# Fitting a nanobody to the helices of an Hpt domain

This site on an Hpt domain-containing protein poses a problem of mixed chemistry. Its helices display oily leucines and small alanines beside glutamines and charged side chains. A binder has to cover nonpolar surface while leaving polar groups with either water or a hydrogen-bonding partner.

All structures and binding outcomes here are predictions, with no experimental measurements behind them.

Target sequence: MGVEQDALRPALLDAELASVERALTEVRMQIGMDLRAELLGAFLPLLQETMQRLPVALAAGEAEQAVRYAHKLKGAALQLGAGQLADGCRQIEAAARGGLLDTAAAALPRVLQLGHGLLSRLKSQ

Starting nanobody: QVQLVETGGGLVQPGGSLRLSCTASGFDFDWYIRTWYRQAPGKQRELVAVIPNDGTWKNYTDSVRGRFTISRDNTKNMVYLQMNSLKPEDTAVYYCNVSANPSWGQGTQVTVSS

Numbering runs sequentially along each chain, not by an antibody scheme, and residues belong to the binder unless marked as the target's. Initially, the CDR1 loop touches target I31, G75 and Q79, CDR2 meets target M33, L35, E38 and L39, and the framework and CDR3 gather around target Q30 and I31. Each round alters the baseline, the best design so far.

## Round 1: S99D and A100W

In CDR3, S99 grazes target Q30, and the backbone of A100 hydrogen-bonds to it. What happens with an acid and a bulky ring here?

Result: The design ranks far worse, and the baseline stays. No reliable bound arrangement emerges, so contacts cannot explain the loss.

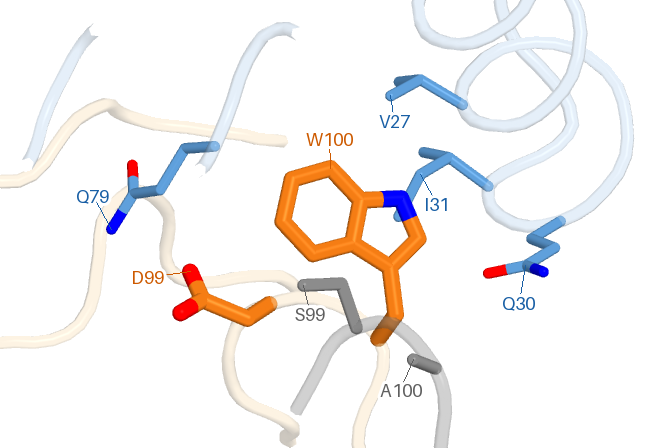
S99D and A100W near target V27, Q30, I31 and Q79, with old side chains gray, new ones orange and target residues blue. Here and below, any dashes link polar atoms that lie close in one sampled model; the description keeps to bonds found in a majority of the models.

## Round 2: P52I and W57N

In CDR2, P52 has no lasting contact, while W57 covers target L35, E38 and L39. What follows from replacing the proline and shrinking the tryptophan?

Result: The pair is predicted to improve binding and is kept. I52 meets target E38 and L39, and N57 touches target E38 and A42. The nanobody shifts: F29 reaches target G75 and L78, I33 trades target I31 for L39, and A100 loses its hydrogen bond. Isoleucine may take over some of the tryptophan's nonpolar packing.

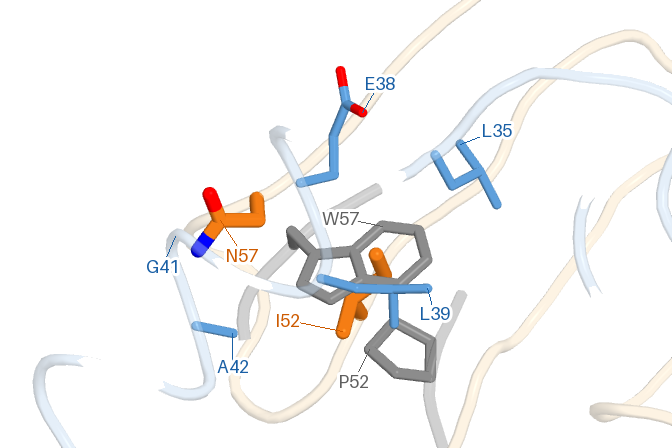
P52I and W57N beside target L35, E38, L39 and A42.

## Round 3: F29S and I33W

In CDR1, F29 rests on target G75 and L78, and I33 on target V27 and L39. How does removing one ring and adding another play out?

Result: Computed binding goes up, and both substitutions join the baseline. S29 has no steady partner, but W33 keeps the isoleucine's contacts and reaches target Q79, which W31 releases. The broad indole ring plausibly repays the lost packing.

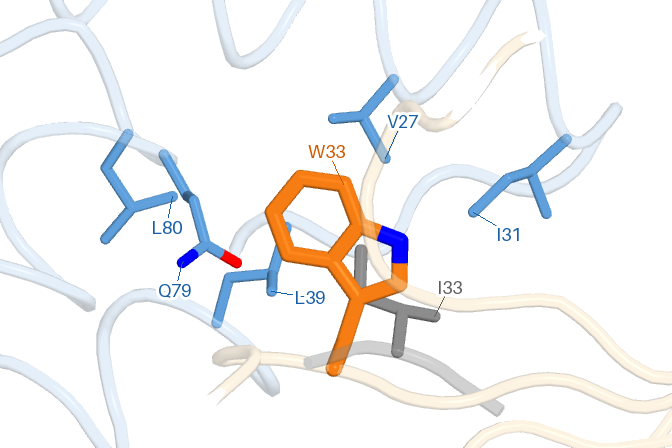
I33W with target V27, I31, L39, Q79 and L80.

## Round 4: D30G and Y32Q

D30 touches target H71. Y32 sits among target L39, A42, F43, A76, Q79 and L80, hydrogen-bonding to the target backbone at L39 and F43. What do smaller residues do in this stretch of CDR1?

Result: The modelled interface deteriorates, so neither is kept. Both new residues lack steady contacts, and W31 moves onto target L39, F43 and A76. Polar glutamine probably suits this oily pocket poorly, though glycine may also loosen the loop.

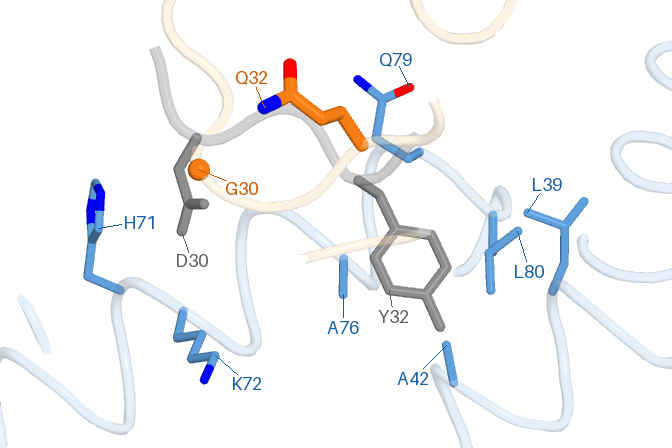
D30G and Y32Q near target L39, A42, H71, A76 and Q79.

## Round 5: S99A

S99 lies against target Q79 and hydrogen-bonds to it. What is the effect of deleting its hydroxyl?

Result: The substitution is expected to hurt and is set aside. A99 still touches target Q79 but loses the hydrogen bond, which seems useful in this baseline.

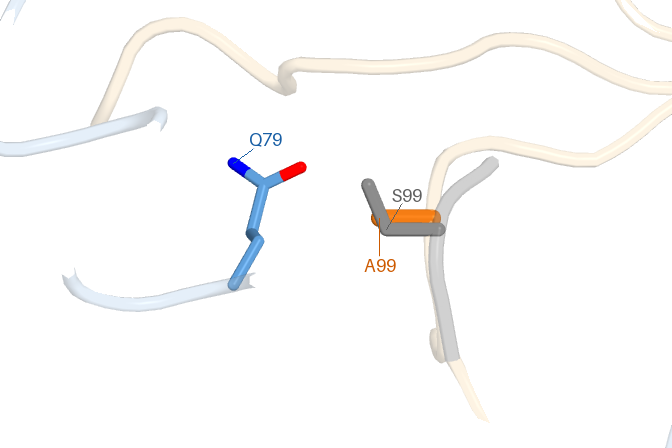
S99A beside target Q79.

## Round 6: Y32F and N59V

Y32 hydrogen-bonds to the target backbone in its pocket, while N59 in CDR2 touches target M33 and hydrogen-bonds to target E38. How do nonpolar replacements fare?

Result: The design ranks better and becomes the baseline. F32 retains most pocket contacts and the bond from its own backbone to target Q79. V59 lies against target L35 and E38, and W33 gains target L80. Nonpolar packing may outweigh hydrogen bonds that must compete with water.

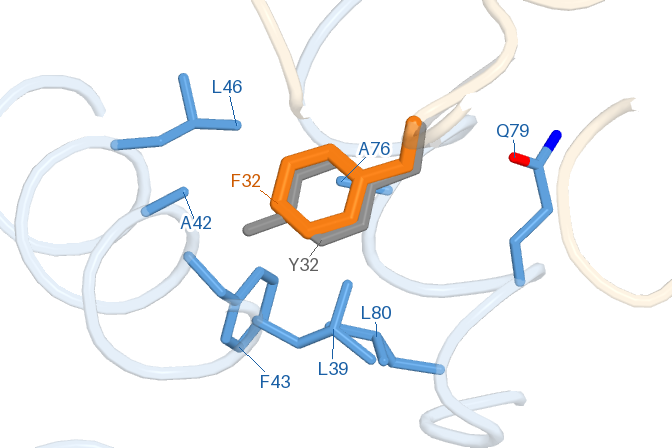
Y32F among target L39, A42, F43, L46, A76 and L80.

## Round 7: F27L and S99A

F27 in CDR1 has no stable target contact, and S99 still hydrogen-bonds to target Q79. What happens when they change together?

Result: The modelled interface improves, and both carry forward. L27 stays off the target, and A99 again touches target Q79 without the bond. The contacts do not explain the contrast with round 5; L27 or the altered baseline may act indirectly.

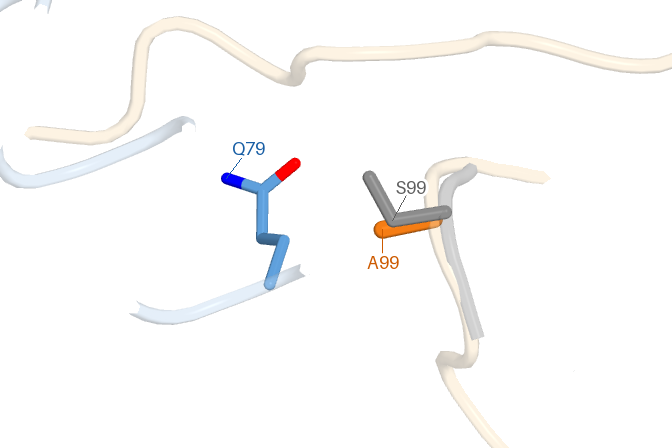
S99A next to target Q79.

## Round 8: V50F and N101L

V50 in CDR2 contacts target L35, and N101 in CDR3 brushes target Q30. What does more hydrophobic bulk bring?

Result: Computed binding goes down sharply, leaving the baseline in place. F50 reaches target L35 and L39, I52 slides from target E38 to A42, and L101 has no steady contact. The ring may displace its neighbours, or losing the asparagine may be costly.

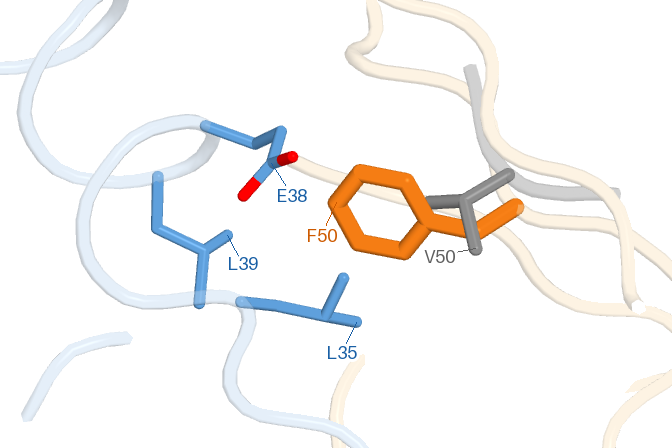
V50F beside target L35, E38 and L39.

## Round 9: W33F and A100G

W33 spans target V27, L39, Q79 and L80, while A100 only skims target Q30. How does trimming both affect the fit?

Result: The pair is predicted to impair binding severely and is dropped. F33 keeps target V27 and L39 and adds a backbone hydrogen bond to target Q79, but stops packing against that residue and target L80. G100 remains marginal. The shorter ring is a likely cause, though glycine's flexibility could contribute.

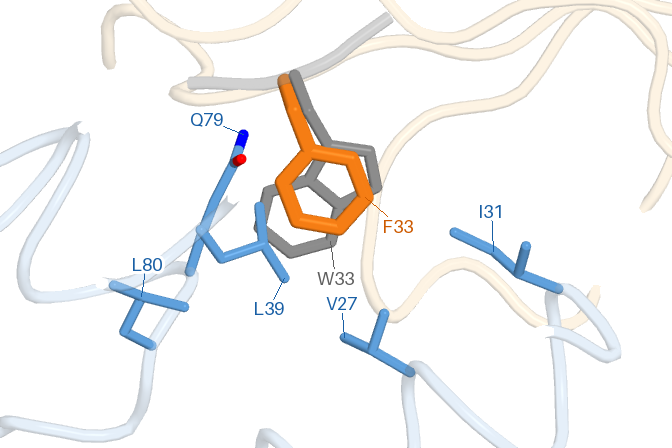
W33F with target V27, I31, L39, Q79 and L80.

## Round 10: D30Y

D30 now forms a salt bridge with target K72. What comes of trading its charge for an aromatic ring?

Result: This substitution is expected to help and enters the baseline. Y30 lies against target K72, its backbone hydrogen-bonds to target H71 and Q79, and F32 gains target L46. Resting a ring on lysine's hydrocarbon stem may seat the loop better than the salt bridge does.

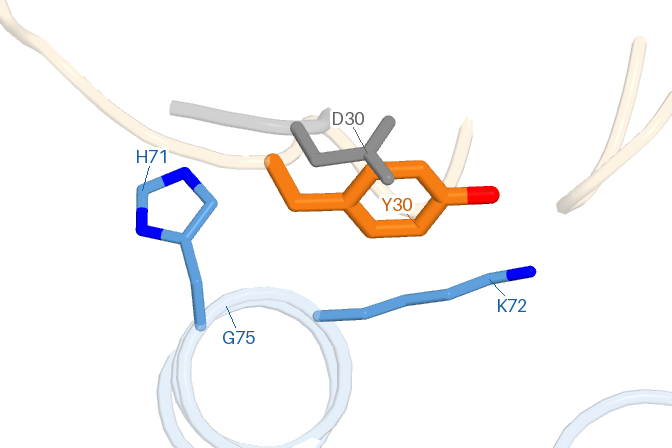
D30Y near target H71, K72 and G75.

## Round 11: Y30F and V50P

Y30 engages target H71, K72 and Q79, and V50 touches target L35. What if one loses its hydroxyl and the other becomes proline?

Result: The modelled interface deteriorates badly, and the baseline holds. F30 and P50 preserve their predecessors' packing, but hydrogen bonds vanish from position 30 to target H71, S29 to target Q79, and N101 to target Q30. Proline may distort the strand leading into CDR2, although the hydroxyl could matter too.

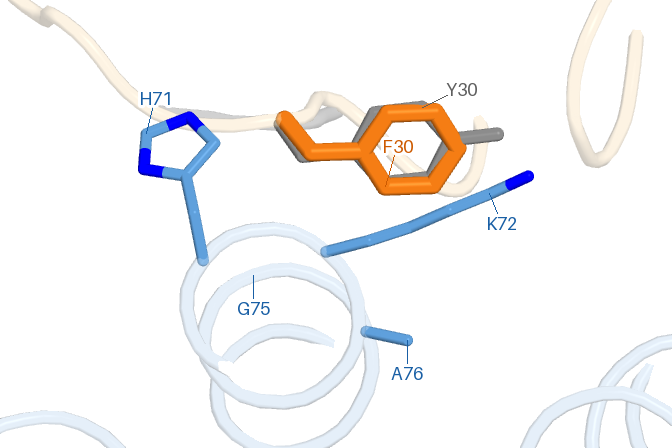
Y30F near target H71, K72, G75 and A76.

## Round 12: F32N and N53Y

F32 fills the oily pocket, while N53 in CDR2 hovers near target A42, L46 and K72. What happens when the ring comes from CDR2 instead?

Result: The design ranks far worse and is discarded. Y53 reaches target A42, F43 and A76, N32 touches only target Q79, and Y30 leaves target K72. The relocated ring appears to be only a partial substitute.

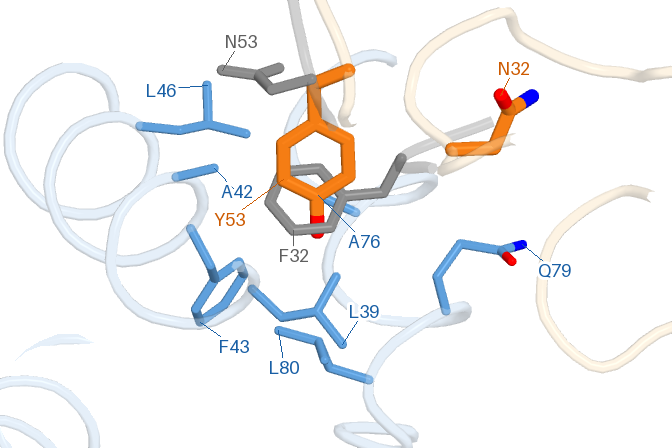
F32N and N53Y among target L39, A42, F43, A76 and Q79.

## Round 13: W33S and I52V

W33 covers target V27, L39, Q79 and L80, and I52 meets target E38 and L39. How do shorter side chains perform?

Result: They are expected to hurt greatly, and neither is adopted. The nanobody cannot be placed with confidence, so there are no contacts to interpret. Losing tryptophan's broad surface is a plausible cause, consistent with round 9.

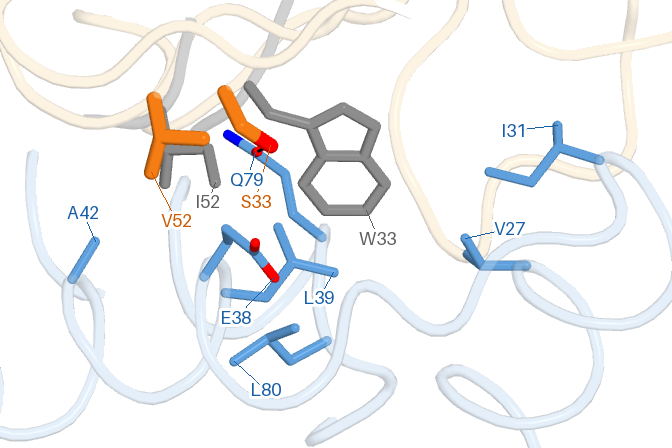
W33S and I52V with target V27, E38, L39, Q79 and L80.

## Round 14: F32Y and N101K

F32 reaches as far as target L46, and the backbone of N101 hydrogen-bonds to target Q30. What do a restored hydroxyl and a positive charge do?

Result: Computed binding falls steeply, so the baseline stands. Y32 regains its bonds to the target backbone but misses target L46, and K101 has no steady partner. S29 and Y30 lose their bonds to target Q79. These losses apparently outweigh gains that include a salt bridge from D54 to target K72.

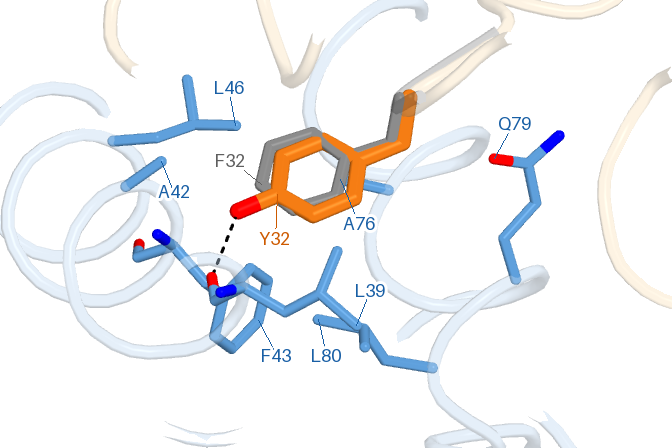
F32Y among target L39, F43, L46, A76 and Q79.

## Round 15: N101V

N101 bonds to target Q30 through its backbone. Does its side chain matter?

Result: Valine is predicted to impair binding and is not retained. V101 merely grazes target Q30. Its branched side chain may favor a backbone shape that misaligns the hydrogen bond.

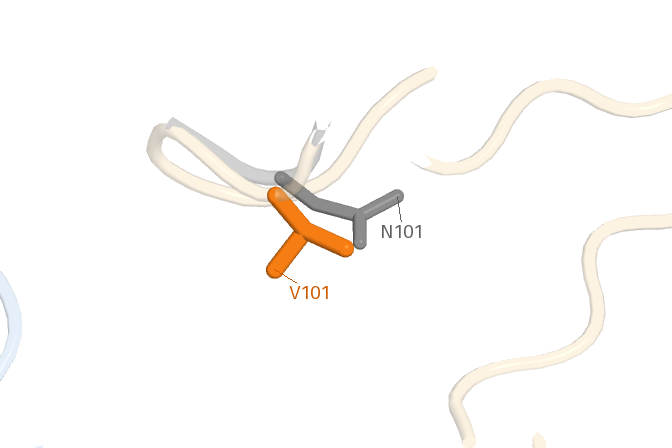
N101V, with no target residue close enough to be drawn.

## Round 16: F32L and N101D

F32 contacts target L39, A42, F43, L46, A76 and L80, while N101 holds target Q30. How do leucine and aspartate compare?

Result: The pair ranks worse, and the baseline is unchanged. L32 loses target L39 and L46, and D101 loses the hydrogen bond. Leucine probably underfills the pocket, though either substitution could be responsible.

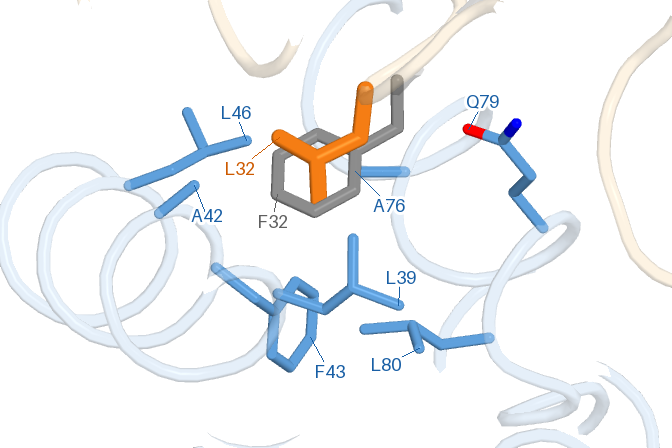
F32L among target L39, A42, F43, L46, A76 and L80.

## What this target wants

The overall best design comes from round 10 and carries F27L, F29S, D30Y, Y32F, I33W, P52I, W57N, N59V and S99A. It ranks far better than the start, with a confidently predicted interface.

Final nanobody: QVQLVETGGGLVQPGGSLRLSCTASGLDSYWFWRTWYRQAPGKQRELVAVIINDGTNKVYTDSVRGRFTISRDNTKNMVYLQMNSLKPEDTAVYYCNVAANPSWGQGTQVTVSS

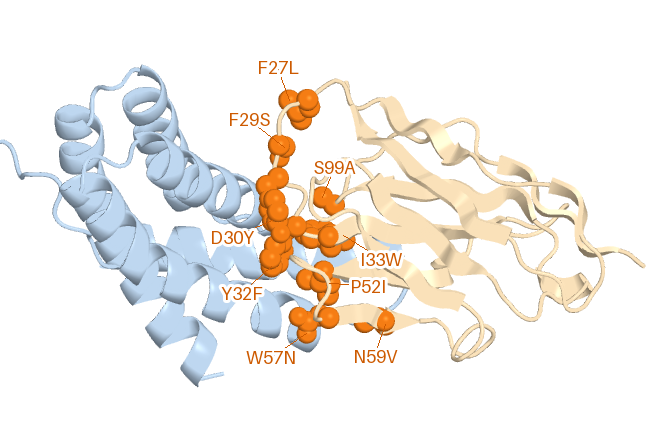
The whole final complex, with the target pale blue, the binder pale orange and side chains that differ from the start as orange spheres.

The predictions favor an aromatic CDR1: tyrosine at 30 against target K72, phenylalanine at 32 in the pocket around target F43, and tryptophan at 33 spanning target V27, L39 and L80. The same loop satisfies target Q79 with hydrogen bonds, largely from its backbone. Of these positions, only 30 is tested alone, so the other preferences are inferred from paired substitutions.

Around this core, the favored design places modest aliphatic residues, V50, I52 and V59, over target M33, L35, E38 and L39, while framework Y37 and L47 cover target I31. At 101, asparagine is the only residue tried that supports the backbone bond to target Q30.

The predictions argue against shrinking 32 or 33, making 32 polar, or replacing N101. More tentatively, they disfavor phenylalanine or proline at 50, and an acid at 99 combined with bulk at 100.